Designing an antibody against an ACT domain protein

How can a binder grip a surface where charged side chains, which favor water, lie among prolines and oily residues? That is the challenge posed by this patch of helices, strands and loops on the amino acid-binding ACT domain protein of Dethiobacter alkaliphilus. All structures and binding outcomes here come from computation, not measurement.

Target sequence: MIETLLAKTQLKLYPEPVVVVGLDPETRRQVVELAHRDGMISLVFLPHEVTMIVTEALWQEAGSLFPAAKAESGFCLLTLDITLPWNVVGYLARVTEILAEAEISVGVISSHASDHLLIREAELPKAIEWLANLGVTFKSD

Starting antibody Fv: VH: EVQLVESGGGLVQPGGSLRLSCAASEILKDYDFMRWVRQAPGKGLEWVSDILPVDYTNYADSVKGRFSISRDNSKNTMYLQMSDLRAEDTAVYYCARDRFRGKDYGWVWGQGTTVTVSS VL: DIQMTQSPASLSASVGDRVTISCQASQDVEKFVNWYQHKPGRAPKLLIFDASKLYTGVPSRFSGSGSGTHFTLTISSLQPEDIATYYCLQDYNRPRTFGGGTKVEIK

Backbone model:
């Protein structure tokens, strides 16, 4: 079941690297001013932390607005492009297990339609190789 | 073992253009990362450009706007189009690709092609 | 840009000597440092990846260590065929940057 779903999965690489930015909750208003910009990917607001994920281009343009930010560059966003049956359990767990066997650290973002992986650019070739060996195909080539 | 062979180097005047080619002996996979690195006379290695699987391209600031990386997987070949060449672009140019062998990972390089920019 | 400061720029040693080359990153690059051997007229060759892992087929006299900002390449017993220039590369973030190189010669 899961292996059949992996074989139907297409990977989509977001066409530019992204930056993961950690911010103090006091910056919430400044962060919201960026929400409409091209290159805003994800915003997470927690009581003690604001996280945003932005394209490298947006960060280069706007990063000086956040001098206290903790920015981690060099990530790629990889979408698991598949429609899952509503009763599927363990799909994402299997994907992350495969990457863990390859000793690849991953972050995960879930949107309404899909799960997305944050993978270090340095580890992206290995991540793609290991998933491709299980029948996952690559889209946008 | 994969071999990479660069070609297209030569002598060119400042402001001129050259197109470098990098031919692979084995089929390039759609998801291979390909790169250019150069070494000026008496200097160290300098990363120049890479191309990611969606043909997303990156350039060193020193060449941005003048150089263009591309690839044609049907010909197993990557290219570097160089325009508005300057004396500081004089170097040996290497192509490289990412290579996996079991859990081993690194860049595999060609032997280089020489570009000389001189009046 | 991440600066990789490599030292020494050159060294001379006798066959059998222990040789150590260091590389300092201007910011934390975790484990993402590779070491290359480069002989004139030849392609650079990978020796060490992920700071400390020996690439298959490389002689065991080569070893790497470090993480974060400080990295070393060690040749435990220098051989005549080890005459080359050695480079560290950070593969952590763009632009990828190399150390300035260490030219190793035999006395």
């Amino acid at each position: 079941m899961i292996e059949t779903l992996l074989a139907k999965t297409q990977l989509k690489l977001y066409p530019e690297p992204v930056v993961v930015v950690g911010l103090d909750p006091e910056t919430r208003r400044q962060v919201v001013e960026l929400a409409h910009r091209d290159g805003m990917i994800s915003l997470v607001f927690l009581p003690h932390e604001v996280t945003m994920i932005v394209t490298e281009a947006l960060w280069q343009e706007a990063g000086s607005l956040f001098p206290a930010a903790k920015a981690e560059s060099g990530f790629c966003l990889l979408t698991l492009d598949i429609t899952l049956p509503w009763n599927v359990v363990g799909y994402l767990a299997r994907v992350t297990e495969i990457l863990a066997e390859a000793e690849i650290s991953v972050g995960v973002i879930s949107s309404h339609a899909s799960d997305h992986l944050l993978i270090r650019e340095a580890e992206l070739p290995k991540a793609i190789e290991w998933l491709a060996n299980l029948g996952v195909t690559f889209k946008s080539d | 073992e994969v071999q990479l062979v660069e070609s297209g180097g030569g002598l060119v005047q400042p402001g001129g253009s050259l197109r470098l080619s990098c031919a692979a002996s084995e089929i390039l996979k759609d998801y291979d990362f390909m790169r250019w690195v150069r070494q000026a006379p008496g200097k160290g290695l300098e990363w120049v450009s890479d191309i990611l699987p969606v043909d997303y391209t990156n350039y060193a600031d020193s060449v941005k706007g003048r150089f263009s990386i591309s690839r044609d997987n049907s010909k197993n070949t990557m290219y570097l189009q160089m325009s508005d060449l300057r004396a500081e672009d004089t170097a040996v140019y290497y192509c490289a690709r990412d290579r996996f062998r079991g859990k081993d990972y690194g860049w595999v390089w060609g032997q280089g092609t020489t570009v000389t920019v001189s009046s | 840009d991440i600066q990789m400061t490599q030292s020494p720029a050159s060294l001379s040693a006798s066959v059998g000597d222990r040789v150590t080359i260091s590389c300092q990153a201007s910011q934390d690059v975790e484990k993402f440092v590779n070491w290359y051997q480069h002989k004139p007229g030849r392609a650079p060759k990978l020796l060490i990846f992920d700071a400390s892992k020996l690439y298959t087929g490389v002689p065991s006299r080569f070893s790497g260590s470090g993480s974060g900002t400080h990295f070393t390449l060690t040749i435990s017993s220098l051989q005549p065929e080890d005459i080359a220039t050695y480079y560290c590369l950070q593969d952590y973030n763009r632009p990828r940057t190399f150390g300035g190189g260490t030219k190793v010669e035999i006395k």

Binder residues are marked HC (heavy chain) or LC (light chain), and unmarked residues are the target's. Numbering is sequential along each chain. Each mutant is compared with the baseline, the best design so far.

Problem: Do HC Y56->D and HC N58->Y together bring about stronger binding than the starting design's?

Solution: No, predicted binding weakens sharply. HC Y56, in CDR-H2, rests on the P15, E16 and P17 loop, while HC N58 grazes E121. The mutant has no reliable pose. Trading a ring for an acid near E16 may hurt, but neither mutation is tested alone.

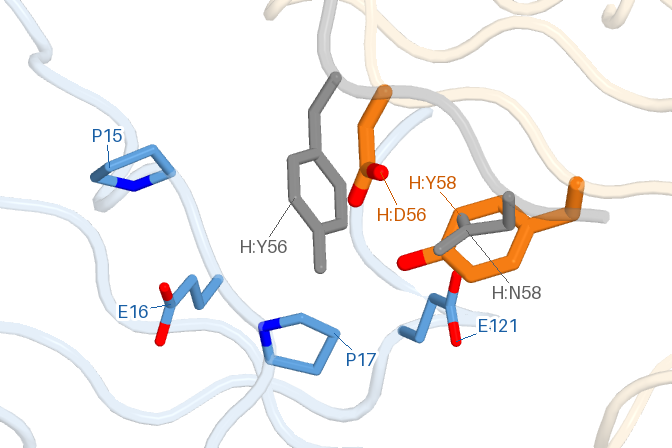
HC Y56->D and HC N58->Y near P15, E16, P17 and E121, with old side chains gray, new ones orange and target residues blue. In every panel, a dashed line is a polar contact in that particular model; the text follows the consensus of the predictions, so the two can differ.

Problem: Would you keep or drop a mutant with HC Y56->A and LC K31->R?

Solution: Drop it; modelled binding suffers badly. Alanine removes the ring lying against the proline-rich loop, whereas arginine preserves the charge of LC K31, which brushes E103 and E123. The lost ring is the likelier cause, though the placement is too uncertain to tell.

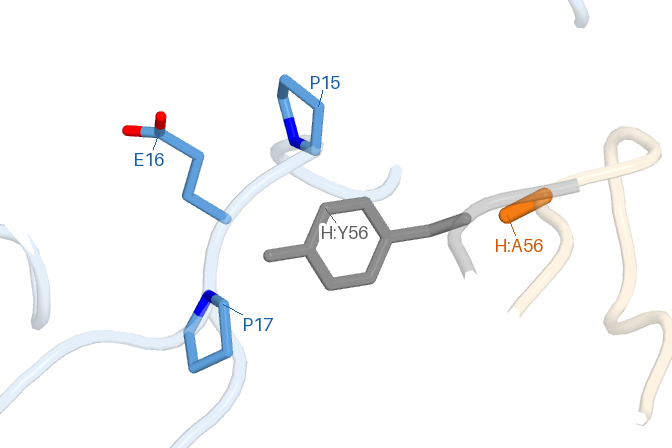
HC Y56->A beside P15, E16 and P17.

Problem: Would a mutant with HC Y56->F and LC R94->S outcompete the baseline?

Solution: No, it is predicted to lose by far, and it finds no dependable pose. Phenylalanine keeps the ring but lacks the hydroxyl. Serine cannot make the salt bridges from LC R94 to E56 and E121. Either loss could matter.

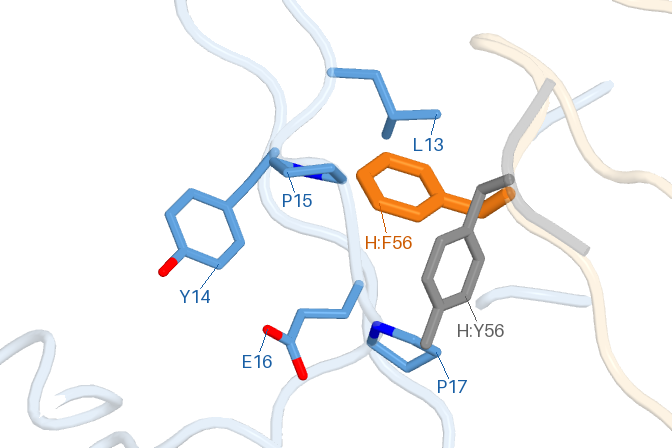
HC Y56->F, laid onto the earlier design's pose, beside L13, Y14, P15, E16 and P17.

Problem: Is a mutant with HC Y31->F and LC N93->E likely to gain or lose affinity?

Solution: It is likely to lose affinity. HC Y31, in CDR-H1, leans on I128 and A132, and LC N93 skims S73 and G74. The mutant sheds a hydroxyl and brings an acid to a glutamate-rich surface, but its uncertain pose leaves the cause open.

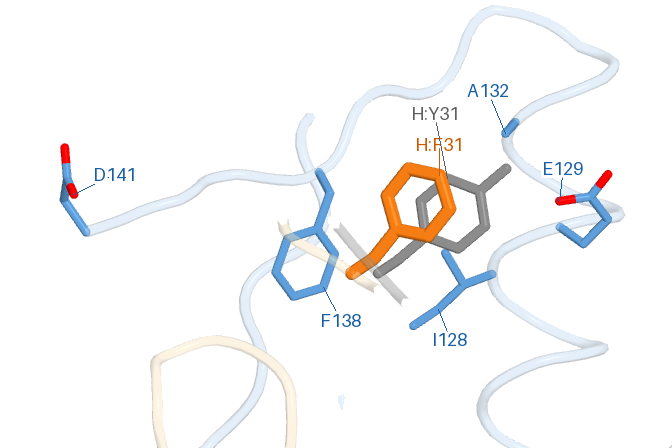
HC Y31->F near I128, E129, A132, F138 and D141.

Problem: If the baseline acquires HC F33->I and LC N93->S, which way does binding move?

Solution: Far downward, most likely. HC F33 covers L124 and P125 on a target helix, and branched isoleucine may fit there less well than a flat ring. Serine alters only a glancing contact, but no trustworthy pose emerges to separate the effects.

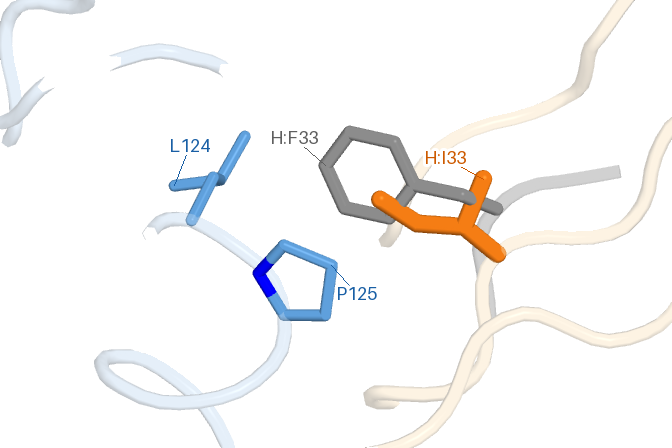
HC F33->I beside L124 and P125.

Problem: What happens to binding on introducing HC D30->L?

Solution: Computed binding drops steeply. This CDR-H1 aspartate has no stable target contact in the baseline, and the mutant cannot be placed reliably, so contacts do not explain the result.

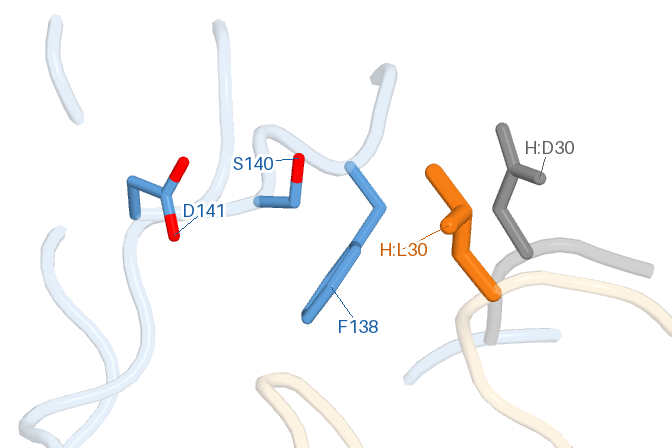
HC D30->L near F138, S140 and D141.

Problem: Does LC R94->K strengthen binding?

Solution: No, predicted binding is much weaker, with no settled pose. The CDR-L3 arginine lies against P17 and pairs with E56 and E121. Since lysine keeps the charge, arginine's reach and broad hydrogen-bonding tip probably matter, which also fits the serine mutant.

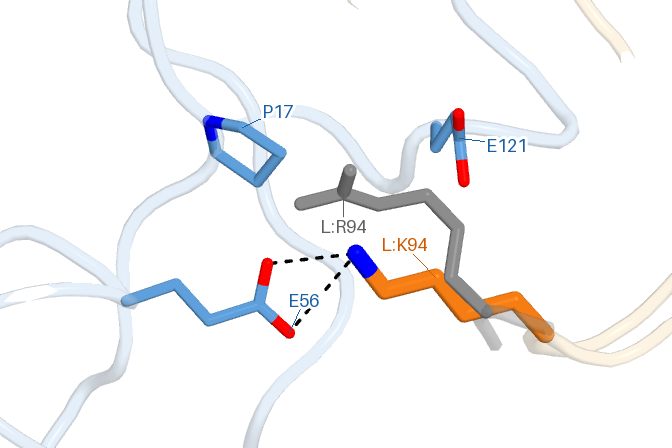
LC R94->K beside P17, E56 and E121.

Problem: Would you keep or drop LC N93->M?

Solution: Keep it; modelled binding improves, and this becomes the baseline. Methionine skims S73 and G74, as asparagine does, and also reaches E121. Elsewhere, HC Y105 settles on P125 and LC Y92 hydrogen-bonds to R120 and the A122 backbone, while HC Y56 leaves P17. The benefit may therefore be indirect.

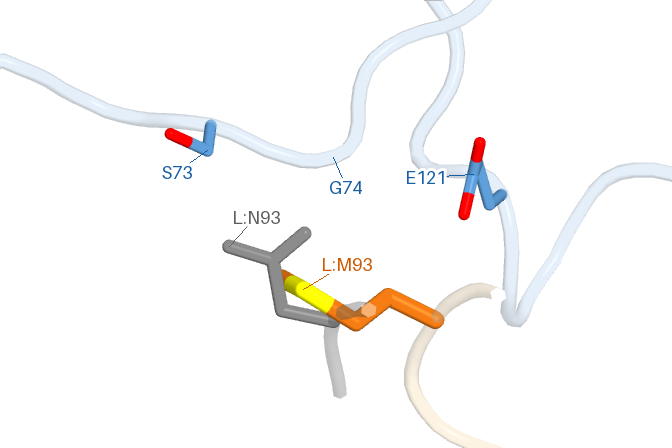
LC N93->M near S73, G74 and E121.

Problem: Would a mutant with HC P53->T and HC F100->Y outcompete the baseline?

Solution: Yes, it is predicted to win by a wide margin, and both mutations carry forward. In CDR-H2, proline only grazes I128, whereas threonine nestles against F138 and S140. In CDR-H3, the ring moves from P125, K126 and E129 to K126 and W130.

The pose shifts too. HC D30 now meets F138 and K139 and hydrogen-bonds to the S140 backbone, while HC Y31 leaves A132 and F138 and HC F33 leaves L124. A closer hold on the target's tail may explain the gain, but the mutations share the credit.

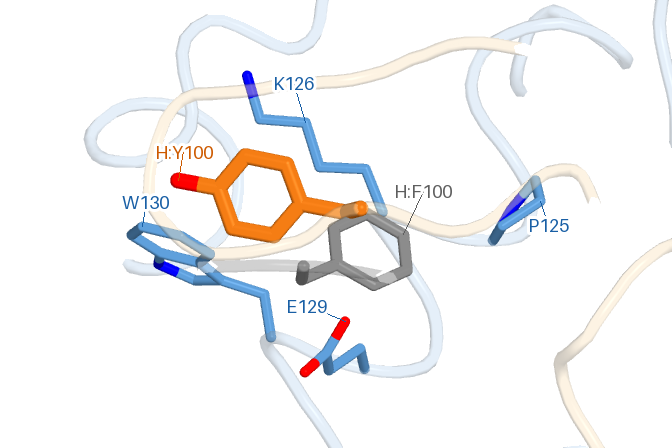
HC F100->Y beside P125, K126, E129 and W130.

Problem: Is HC F33->N likely to gain or lose affinity?

Solution: It is likely to lose a great deal. Phenylalanine now spans E121 and P125, but small, polar asparagine reaches only P125. HC Y56 also slips off E16 and P17, and HC L52 off L13, despite new contacts elsewhere. The ring may help seat CDR-H2.

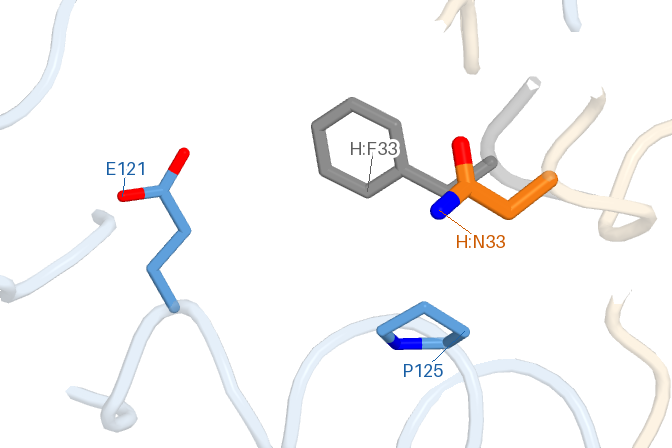
HC F33->N beside E121 and P125.

Problem: If the baseline acquires LC F32->Y and LC Y92->F, which way does binding move?

Solution: Upward, most likely, and both join the baseline. The CDR-L1 ring stays against R120, A122 and E123, and its new hydroxyl hydrogen-bonds to E123. LC F92 still rests on R120 but gives up tyrosine's hydrogen bond there. The exchange appears favorable, though neither half is isolated.

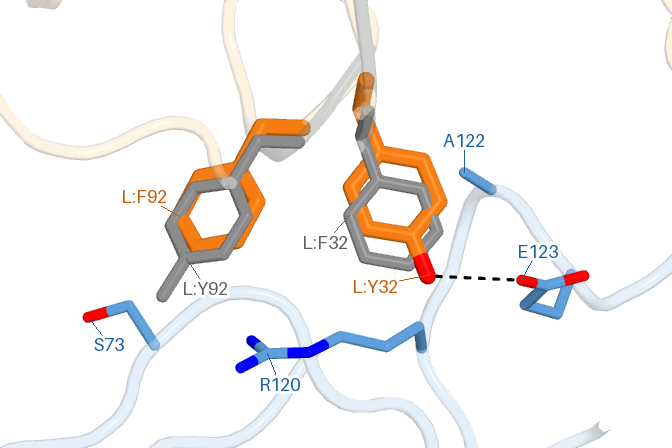
LC F32->Y and LC Y92->F near S73, R120, A122 and E123.

Problem: What happens to binding on introducing HC F33->P?

Solution: Predicted binding falls sharply. Proline retains P125 but loses E121, and it may distort the backbone. HC D30 lets go of F138, K139 and S140, and new bonds from HC K29 and HC Y31 to E129 apparently cannot compensate.

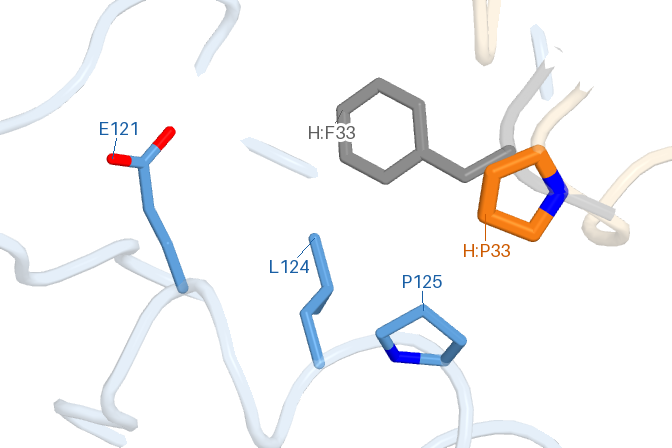
HC F33->P near E121, L124 and P125.

Problem: Does LC E30->L strengthen binding?

Solution: No; computed binding roughly matches the baseline, which stays unchanged. Glutamate forms a salt bridge with R120 but sits near the like-charged E72. Leucine just brushes R120, so the lost attraction and the relieved repulsion may cancel.

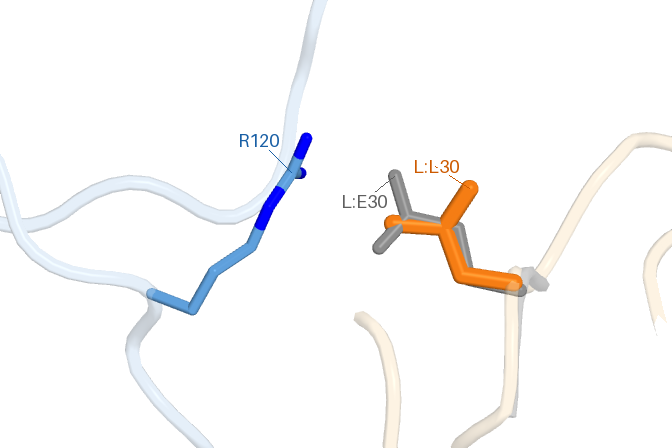
LC E30->L beside R120.

Problem: Would you keep or drop LC Y32->D?

Solution: Drop it; modelled binding suffers greatly. Tyrosine's packing on R120, A122 and E123 disappears along with its hydrogen bond, and LC K31 loses its salt bridge to E123. Aspartate makes no lasting contact, probably because it is short and repelled by E123.

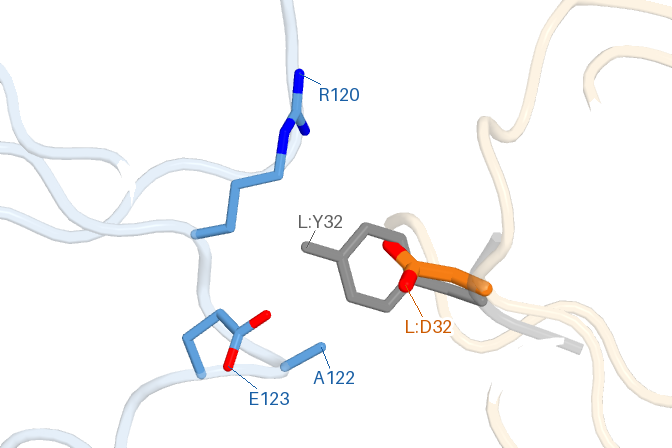
LC Y32->D near R120, A122 and E123.

Problem: Would a mutant with HC F33->L and HC K103->D outcompete the baseline?

Solution: No, it is predicted to lose heavily. Leucine holds P125 but not E121, and HC D30 loses its bond to the S140 backbone. HC L52 and HC V54 leave L13 and D141. HC position 103 has no consistent target contact either way, though its charge reversal could contribute. The missing ring fits the other HC F33 results.

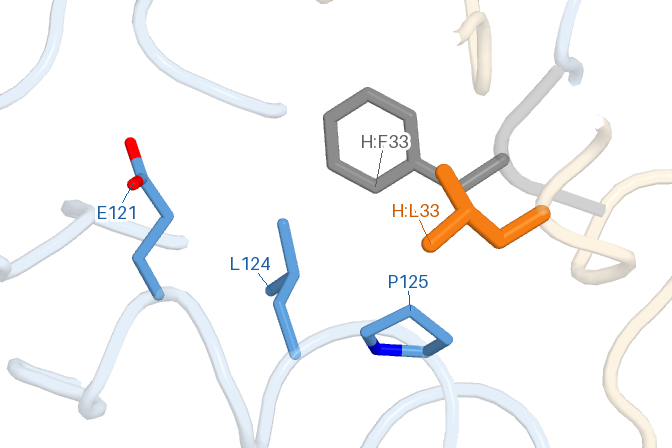
HC F33->L near E121, L124 and P125.

The best design carries HC P53->T, HC F100->Y, LC F32->Y, LC Y92->F and LC N93->M. It is predicted to bind far better than the start, with a confidently modelled interface.

Final sequence: VH: EVQLVESGGGLVQPGGSLRLSCAASEILKDYDFMRWVRQAPGKGLEWVSDILTVDYTNYADSVKGRFSISRDNSKNTMYLQMSDLRAEDTAVYYCARDRYRGKDYGWVWGQGTTVTVSS VL: DIQMTQSPASLSASVGDRVTISCQASQDVEKYVNWYQHKPGRAPKLLIFDASKLYTGVPSRFSGSGSGTHFTLTISSLQPEDIATYYCLQDFMRPRTFGGGTKVEIK

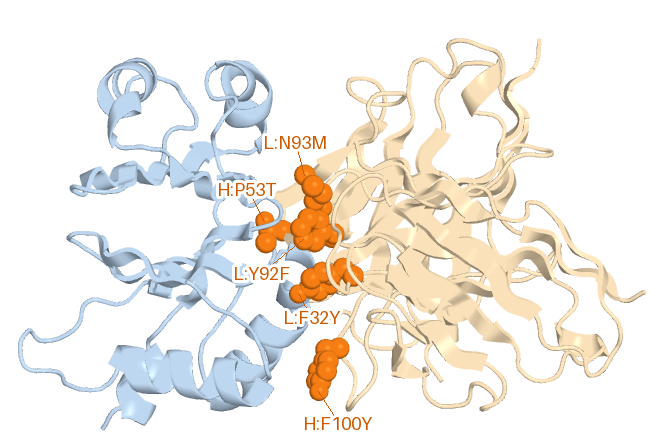
The final complex, with the target pale blue, the binder pale orange and side chains that differ from the start as orange spheres.

So what does this target want? The predictions favor aromatic rings over its helix and proline-rich loop: HC F33 on E121 and P125, LC Y32 on A122 and E123, and HC Y100 on K126. HC Y56 likewise covers P15 through P17 and hydrogen-bonds to E121, although it is never mutated alone.

They also favor positive partners for the glutamates, with arginine specifically at LC position 94, joined at E121 by LC R96. Small polar residues, HC D30 and HC T53, suit the tail around F138 and S140. Methionine is preferred over asparagine at LC position 93, while LC position 30 tolerates either glutamate or leucine.

The predictions argue against removing the ring at HC position 33, putting an acid at LC position 32, putting leucine at HC position 30, or treating lysine as a substitute for LC R94.